Substitutions in a nanobody designed against a DUF4160 domain-containing protein

The starting design is a 125-residue nanobody (VHH) that sits with its CDR2 and CDR3 loops against several strands and adjoining loops of a DUF4160 domain-containing protein. All structures and outcomes described here are unverified predictions from a structural model, not measurements.

Target sequence: MVSIFEKKDPRRNWRGYDFILRPGEFAEDPNKEIHIHVIGEKGSMKVRLNPPERDKSQETDLSLSEQRKIEKFIQENLTDIKQKIKKELTNRNIKTNRPF

Starting design: QVQLQESGGGLVQPGGSLRLSCAASGFDISNYWMGWFRQAPGKEREFVAASSYEFPLTNYADSVKGRFTISTDNAKNTVYLQMNSLNSGDTAVYYCAAQDIYALSRRRPKSYAYWGQGTQVTVSS

Modelled complex:
């Protein structure tokens, strides 16, 4: 797993959440929709990026209020998050079939 | 073969303490959410505590916060639940459980893939 934000980035651990890429998911399935995992004490969620929206295929322990805050934060940082993901996948020689 | 085996249950007086153990085999607990659940007669199985080494994070049900402590010994592949200040409401069968570190719910029993057989805790008046 890979944290989206580097250790010295003030967004690292924003509101107690880690923003995680799992590069192996995209190596295993190049057609998988680009998403990230958000993990914190209050709960976890998986968020798609086009547009930023919780993946509702699984339940979460997070309140609706927390979900909306996380989605808003991701939207506000979306261009930078996408660039960081593209860099990480490129560095790992992982190609995806879905634009993002 | 994946196996979880609880031990340490028993009869205890109100205000007393017990320490439950859950020995895991067939997987490395450091890569999982490890949880404790309990079920009293006639009630649904309810969340007690969960721990992840990887993140690291712990979660507790409100009814046990400050009284119970989840911990792990990765060298022994074992999860513990230290239960203090026990009361009659804590009487139940206690289950150890494990799920994928990327599961989205820690509190829902059906999100957990592996379960132990349970150990009885009885708090006598």
């Amino acid at each position: 797993m890979v944290s989206i934000f580097e250790k010295k980035d003030p967004r690292r651990n924003w509101r107690g959440y880690d923003f995680i890429l799992r590069p192996g998911e995209f190596a295993e399935d190049p057609n998988k929709e680009i998403h990230i995992h958000v993990i914190g004490e209050k709960g976890s969620m998986k968020v798609r990026l086009n547009p930023p929206e919780r993946d509702k295929s699984q339940e979460t322990d997070l309140s609706l209020s927390e979900q909306r805050k996380i989605e808003k934060f991701i939207q506000e940082n979306l261009t930078d998050i996408k660039q960081k993901i593209k860099k990480e996948l490129t560095n790992r020689n992982i190609k995806t079939n879905r634009p993002f | 073969q994946v196996q979880l085996q609880e031990s340490g249950g028993g009869l205890v007086q109100p205000g007393g303490s017990l320490r439950l153990s859950c020995a895991a085999s067939g997987f490395d607990i450091s890569n999982y959410w490890m949880g404790w659940f309990r079920q009293a007669p006639g009630k649904e199985r309810e969340f007690v505590a969960a721990s992840s080494y990887e993140f690291p994070l712990t979660n507790y049900a409100d009814s046990v916060k400050g009284r119970f402590t989840i911990s792990t010994d990765n060298a022994k592949n074992t999860v513990y639940l230290q239960m203090n200040s026990l009361n009659s409401g804590d009487t139940a069968v206690y289950y150890c459980a494990a799920q994928d570190i990327y599961a989205l719910s820690r509190r829902r029993p059906k999100s957990y893939a592996y379960w132990g057989q349970g150990t009885q805790v009885t708090v006598s008046s």

Residues are numbered sequentially along each chain, not by an antibody scheme. In CDR2, Glu54 touches target Met1, Phe55 lies against Met1 and Ile39, Leu57 covers Gly40 and Glu41, and Asn59 hydrogen-bonds to the Glu41 backbone. In CDR3, Tyr102 rests among target Met1, Arg22, His37 and Ile39, and Leu104 against Ser44, Met45 and Gln58. Binder residues 105 to 108 run past the target's acidic Glu59–Asp61 loop, with Arg106 reaching across to Gly40–Ser44. Each variant is made from, and compared with, the best design so far, called the working design.

The binder bearing Arg106→Ile is predicted to engage the target far less tightly than the starting design does. This CDR3 arginine hydrogen-bonds to target Ser44 and the backbone of Gly40 and Glu41, lies along Gly43, and bonds to Asp61 through its own backbone. Isoleucine is short, branched and has no side-chain donors, which probably explains why no reliable binding geometry emerges.

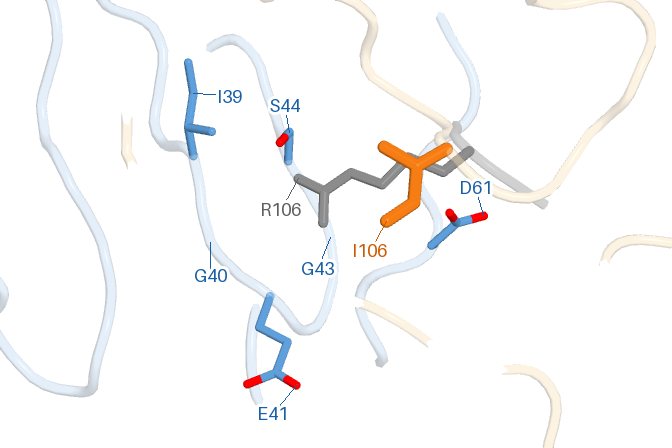
Arg106→Ile near target Gly40, Glu41, Ser44 and Asp61, with the old side chain in gray, the new one in orange and target residues in blue. These views use one predicted model apiece and draw its polar contacts as dashes; the text counts only contacts that most of the models share.

In the computational screen, Leu104→Asn is predicted to strengthen binding. Asparagine keeps leucine's contacts with target Met45 and Gln58 but loses Ser44. No new bond explains the gain, although a polar group may suit these largely polar surroundings. Asn104 enters the working design.

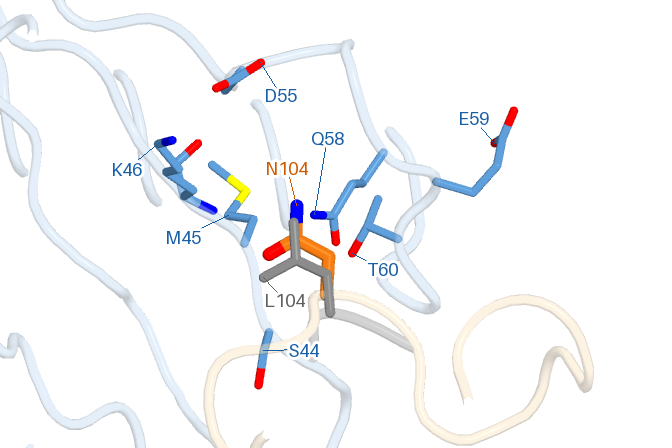
Leu104→Asn with target Ser44, Met45 and Gln58.

Computed affinity following Asn59→Leu turns out much lower. Leucine is similar in size to this CDR2 asparagine but cannot reproduce its hydrogen bond to the backbone of target Glu41. The model cannot place the variant with confidence, suggesting that the bond helps to position the loop.

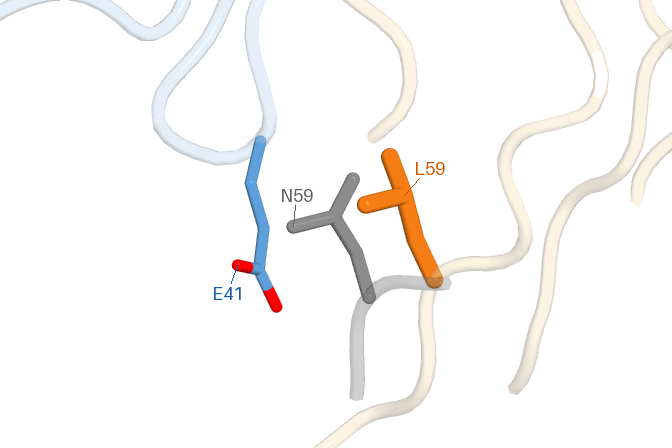
Asn59→Leu beside target Glu41.

In the Ser105→Phe variant, predicted recognition of the target is far poorer than in the working design. The CDR3 serine hydrogen-bonds to target Asp61, and with phenylalanine there is no dependable model of the complex. The lost hydroxyl, the bulk of the ring, or both could be responsible.

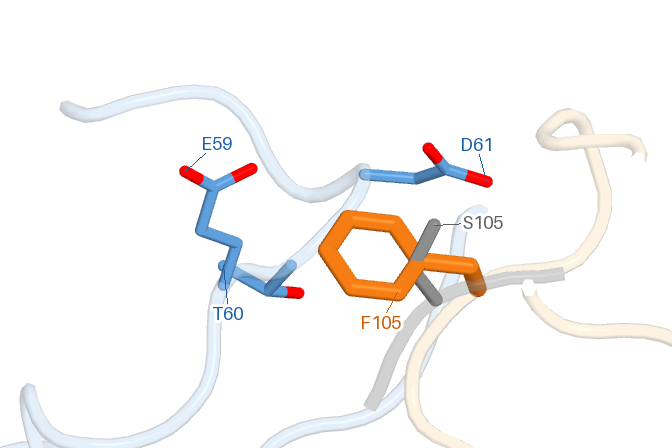
Ser105→Phe with target Glu59, Thr60 and Asp61.

After Arg106→Met, the modelled affinity is much lower, and the binder's placement is again uncertain. Methionine is long and flexible like arginine, but cannot donate hydrogen bonds to target Gly40, Glu41 or Ser44. Reach alone appears insufficient.

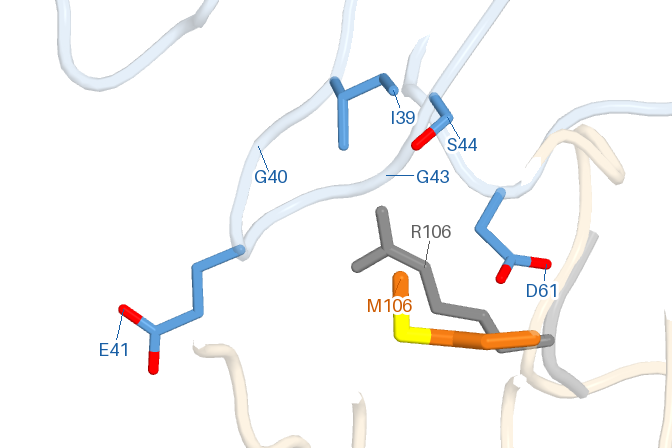
Arg106→Met with target Gly40, Glu41, Gly43 and Ser44.

The binder bearing Arg106→Ile, now on the Asn104 background, is expected to engage the target far less tightly than the working design does. As before, no credible arrangement is found without arginine's polar contacts.

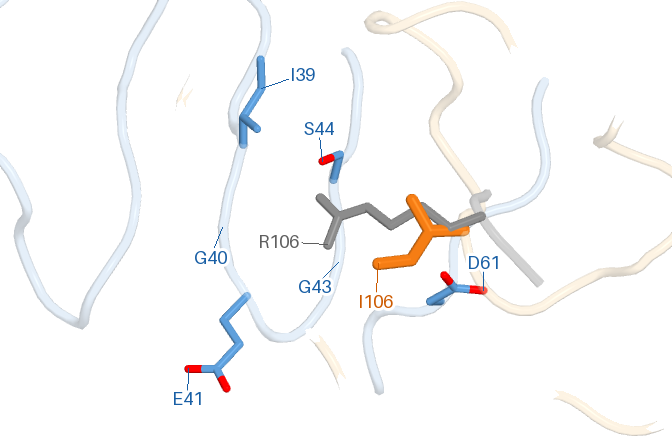
Arg106→Ile with target Gly40, Glu41, Ser44 and Asp61.

Asn104→Asp is predicted to strengthen binding. Aspartate retains the contacts with target Met45 and Gln58 and also touches Ser44 and Thr60. Its side chain hydrogen-bonds to the Lys46 backbone, and its own backbone bonds to Gln58. A carboxylate is a strong acceptor for a backbone NH, which plausibly anchors this part of CDR3. Asp104 is carried forward.

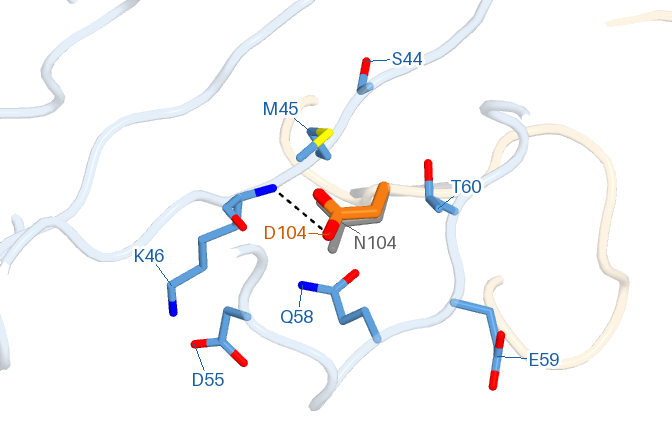
Asn104→Asp with target Ser44, Met45, Lys46, Gln58 and Thr60.

Computed affinity following Phe55→Leu turns out essentially unchanged. The smaller CDR2 side chain loses target Met1 but stays against Ile39, so a nonpolar contact with Ile39 may be enough here. Phe55 is retained.

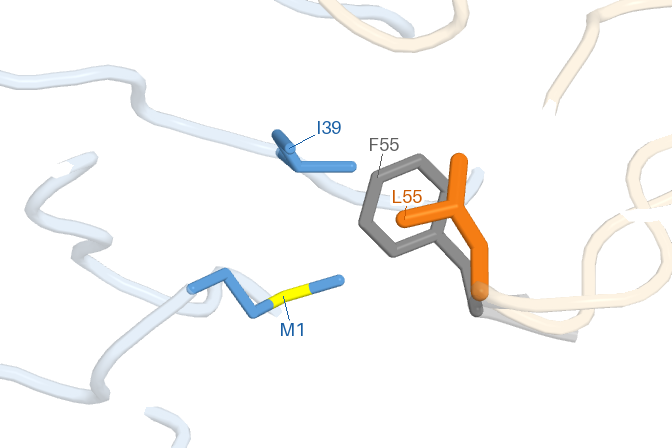
Phe55→Leu with target Met1 and Ile39.

In the Arg106→Gln variant, predicted recognition is poorer than in the working design. Glutamine preserves the hydrogen bonds to target Ser44 and Asp61, and binder Asp104 gains a backbone-to-backbone bond with Ser44, but the contacts with Gly40, Glu41 and Gly43 disappear. A shorter, neutral donor seems to do only part of arginine's job, and Arg106 stays.

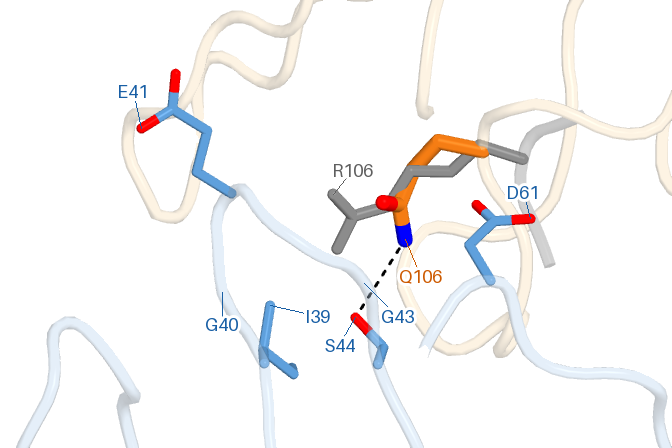
Arg106→Gln with target Gly40, Glu41, Gly43, Ser44 and Asp61.

After Arg107→Lys, the modelled affinity is about the same. Both residues lie against target Asp61 and hydrogen-bond to it through their backbone, so exchanging one long, basic side chain for another alters little. Arg107 is kept.

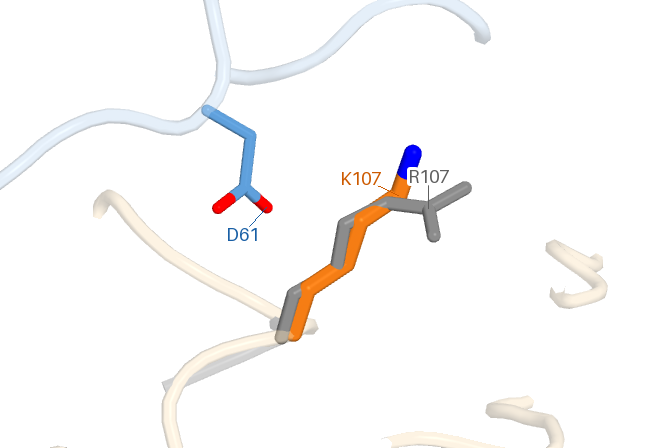
Arg107→Lys beside target Asp61.

The binder bearing Leu57→Gly is predicted to engage the target less tightly than the working design does. Leucine covers target Gly40 and Glu41, whereas glycine only grazes Glu41. The lost packing is a likely cause, perhaps along with added flexibility in CDR2.

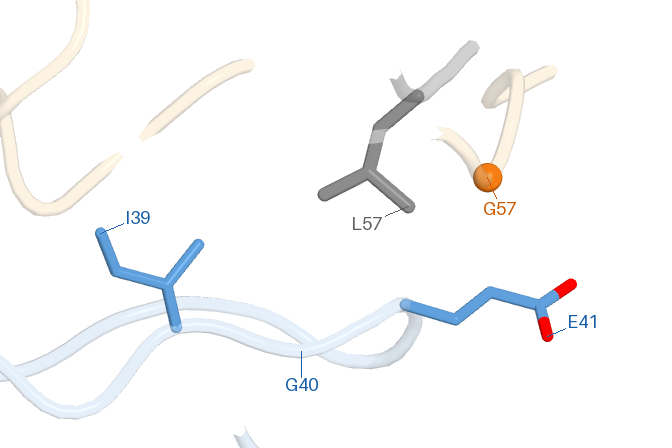
Leu57→Gly with target Ile39, Gly40 and Glu41.

In the screen, Gln99→Val/Tyr102→Phe/Ala103→Arg is predicted to strengthen binding. Phe102 keeps tyrosine's contacts with target Met1, Arg22, His37 and Ile39 and adds the nonpolar Ile20. Position 99 has no persistent target contact before or after, and position 103 only brushes Ser44 and Gln58 in either form. The gain cannot be assigned to any one of these CDR3 substitutions, and all three enter the working design.

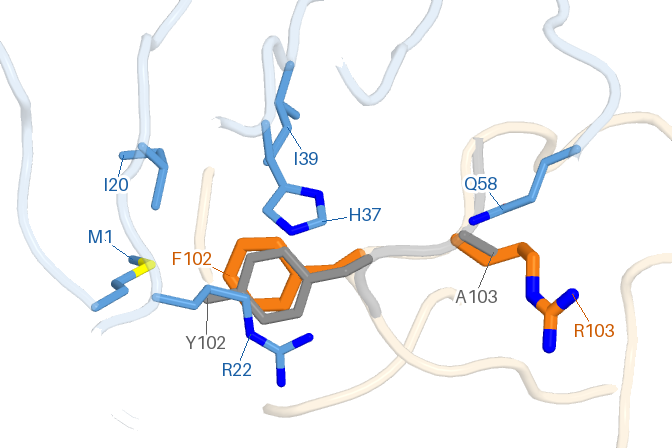
Tyr102→Phe/Ala103→Arg with target Met1, Ile20, Arg22, His37, Ile39 and Gln58.

Computed affinity following Arg106→Tyr turns out much lower. Tyrosine hydrogen-bonds to the backbone of target Glu41, and the main-chain bond to Asp61 survives, but Gly40, Gly43 and Ser44 are lost. New contacts of binder Phe55 with Ile20 and binder Ser105 with Thr60 do not compensate. A rigid ring with one hydroxyl appears a poor substitute for a guanidinium group with several donors.

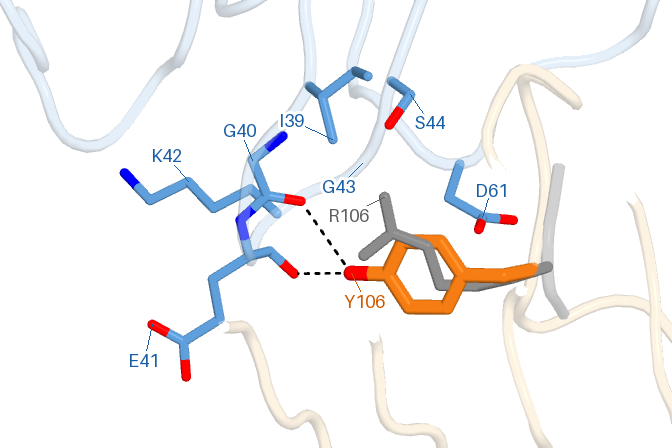
Arg106→Tyr with target Gly40, Glu41, Gly43, Ser44 and Asp61.

In the Arg108→Lys variant, predicted recognition is about equal to that of the working design, where this CDR3 arginine forms a salt bridge with target Glu59. Lysine still touches Glu59, but pairs with Asp61 and hydrogen-bonds to the Thr60 backbone. The acidic loop seems to accommodate either cation, and Arg108 remains.

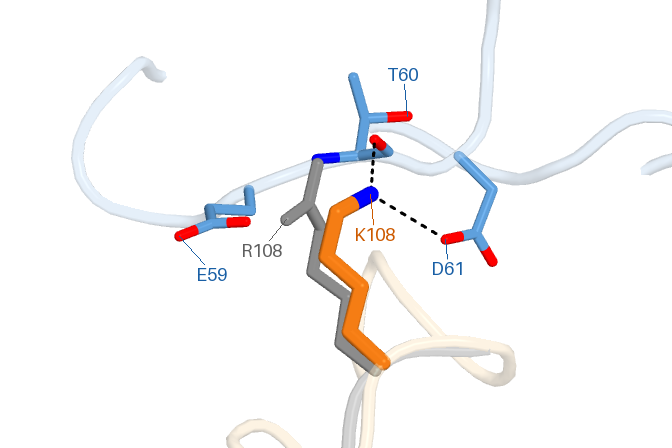
Arg108→Lys with target Glu59, Thr60 and Asp61.

After Leu57→Gly/Asp104→Thr/Ser105→Ala, the modelled affinity is much lower. Gly57 has no lasting hold on the target. Thr104 still touches target Ser44 and Met45, but exchanges the bonds to Lys46 and Gln58 for one to the Glu59 backbone. Ala105 rests against Glu59 and Thr60 without serine's bond to Asp61, while binder Phe55 picks up Asp18 and Ile20. Leu57→Gly was unfavorable alone, but the share of each substitution here is unresolved.

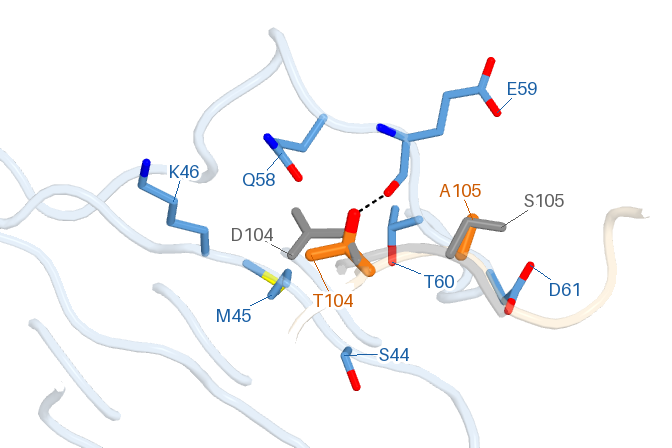
Asp104→Thr/Ser105→Ala with target Ser44, Met45, Lys46, Glu59, Thr60 and Asp61.

The binder bearing Asp104→Asn is expected to engage the target far less tightly than the working design does. Asparagine stays against target Ser44, Met45 and Gln58 and keeps the backbone bond to Gln58, but loses Thr60 and the bond to the Lys46 backbone. Binder Phe55 gains Ile20. Because the two side chains are nearly the same shape, this reversal points to the carboxylate as the valuable feature.

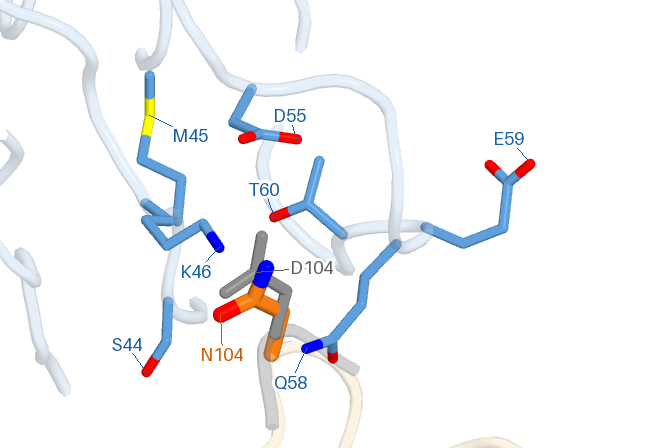
Asp104→Asn with target Ser44, Met45, Lys46, Gln58 and Thr60.

Tyr53→Phe/Phe102→Tyr/Arg103→Ala is predicted to leave binding about unchanged, and is not adopted. Position 53 in CDR2 has no sustained target contact, and position 103 remains peripheral. Tyr102 gives up target Ile20, and binder Asp104 no longer touches Ser44. Undoing two of the three earlier substitutions thus costs little in this combination. Val99 may have contributed to that gain, or Phe53 may offset a loss here, but the contacts explain neither possibility.

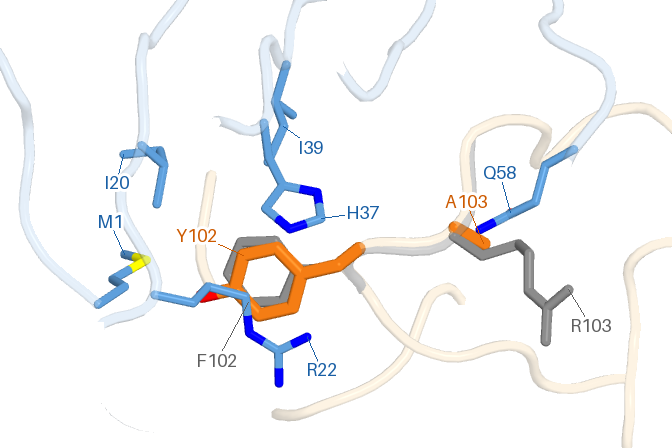
Phe102→Tyr/Arg103→Ala with target Met1, Ile20, Arg22, His37, Ile39 and Gln58.

Computed affinity following Phe102→Glu turns out much lower. Glutamate forms a salt bridge with target Arg22, but abandons Met1, Ile20, His37 and Ile39 and lies near the like charge of Glu25. Binder Arg106 also loses its bond to the Glu41 backbone. Further salt bridges, from binder Lys65 to Glu41 and binder Arg108 to Asp61, apparently cannot replace an aromatic ring on this partly hydrophobic patch.

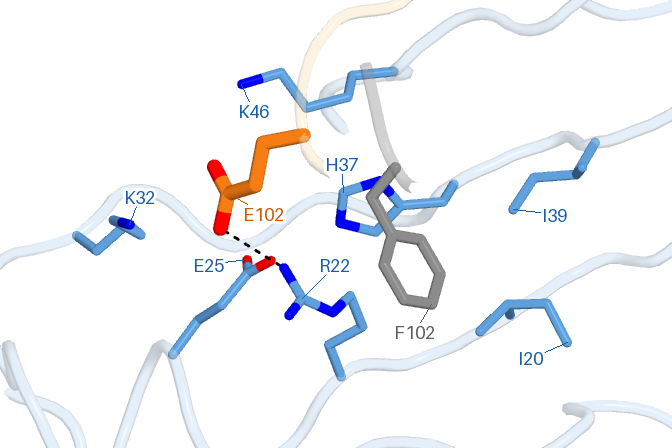
Phe102→Glu with target Ile20, Arg22, Glu25, His37 and Ile39.

In the Arg103→Ala/Asp104→Ser/Ser105→Ala variant, predicted recognition is far poorer than in the working design. Ala103 only skims target Ser44, Ser104 makes just a hydrogen bond to Gln58, and Ala105 touches Glu59 and Thr60 instead of bonding to Asp61. Binder Arg108 gains bonds to the Thr60 backbone and Asp61. The polar contacts lost at 104 and 105 are the likeliest cause, although this variant does not separate the substitutions.

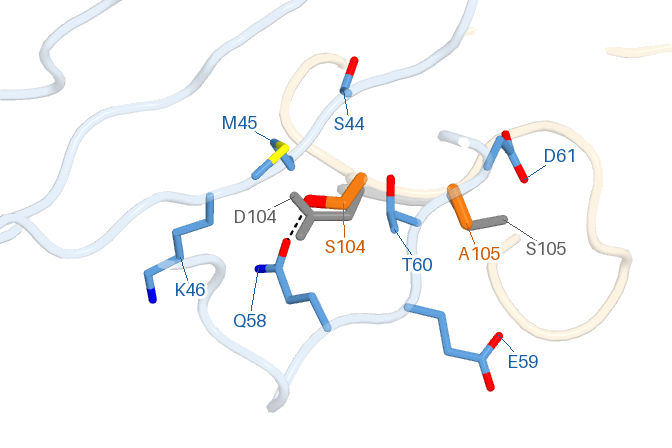
Asp104→Ser/Ser105→Ala with target Ser44, Lys46, Gln58, Glu59, Thr60 and Asp61.

The best design overall carries Gln99→Val/Tyr102→Phe/Ala103→Arg/Leu104→Asp. It is predicted to bind far better than the starting design, and its interface is modelled with confidence.

Final design: QVQLQESGGGLVQPGGSLRLSCAASGFDISNYWMGWFRQAPGKEREFVAASSYEFPLTNYADSVKGRFTISTDNAKNTVYLQMNSLNSGDTAVYYCAAVDIFRDSRRRPKSYAYWGQGTQVTVSS

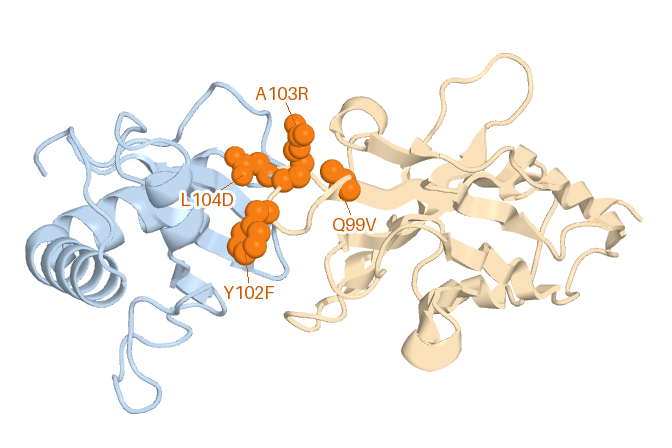
The whole final complex, with the target in pale blue, the binder in pale orange and the side chains that differ from the start as orange spheres.

Against this target, the predictions favor a CDR3 that combines precise hydrogen bonding with an aromatic contact. They favor arginine at binder position 106, reaching target Ser44 and the Gly40–Glu41 backbone, and aspartate at 104, accepting a bond from the Lys46 backbone. Position 102 suits phenylalanine or tyrosine against Met1, Arg22, His37 and Ile39. Serine at 105 and asparagine at 59 supply polar links to target Asp61 and Glu41, and leucine at 57 covers Gly40 and Glu41. There is more latitude at 55, where phenylalanine or leucine can meet Ile39, and at 107 and 108, where arginine or lysine can face the acidic loop. The predictions disfavor every tested replacement of Arg106, a neutral side chain in place of Asp104, leucine at 59, phenylalanine at 105, glycine at 57, and an acid at 102, even one that forms a salt bridge.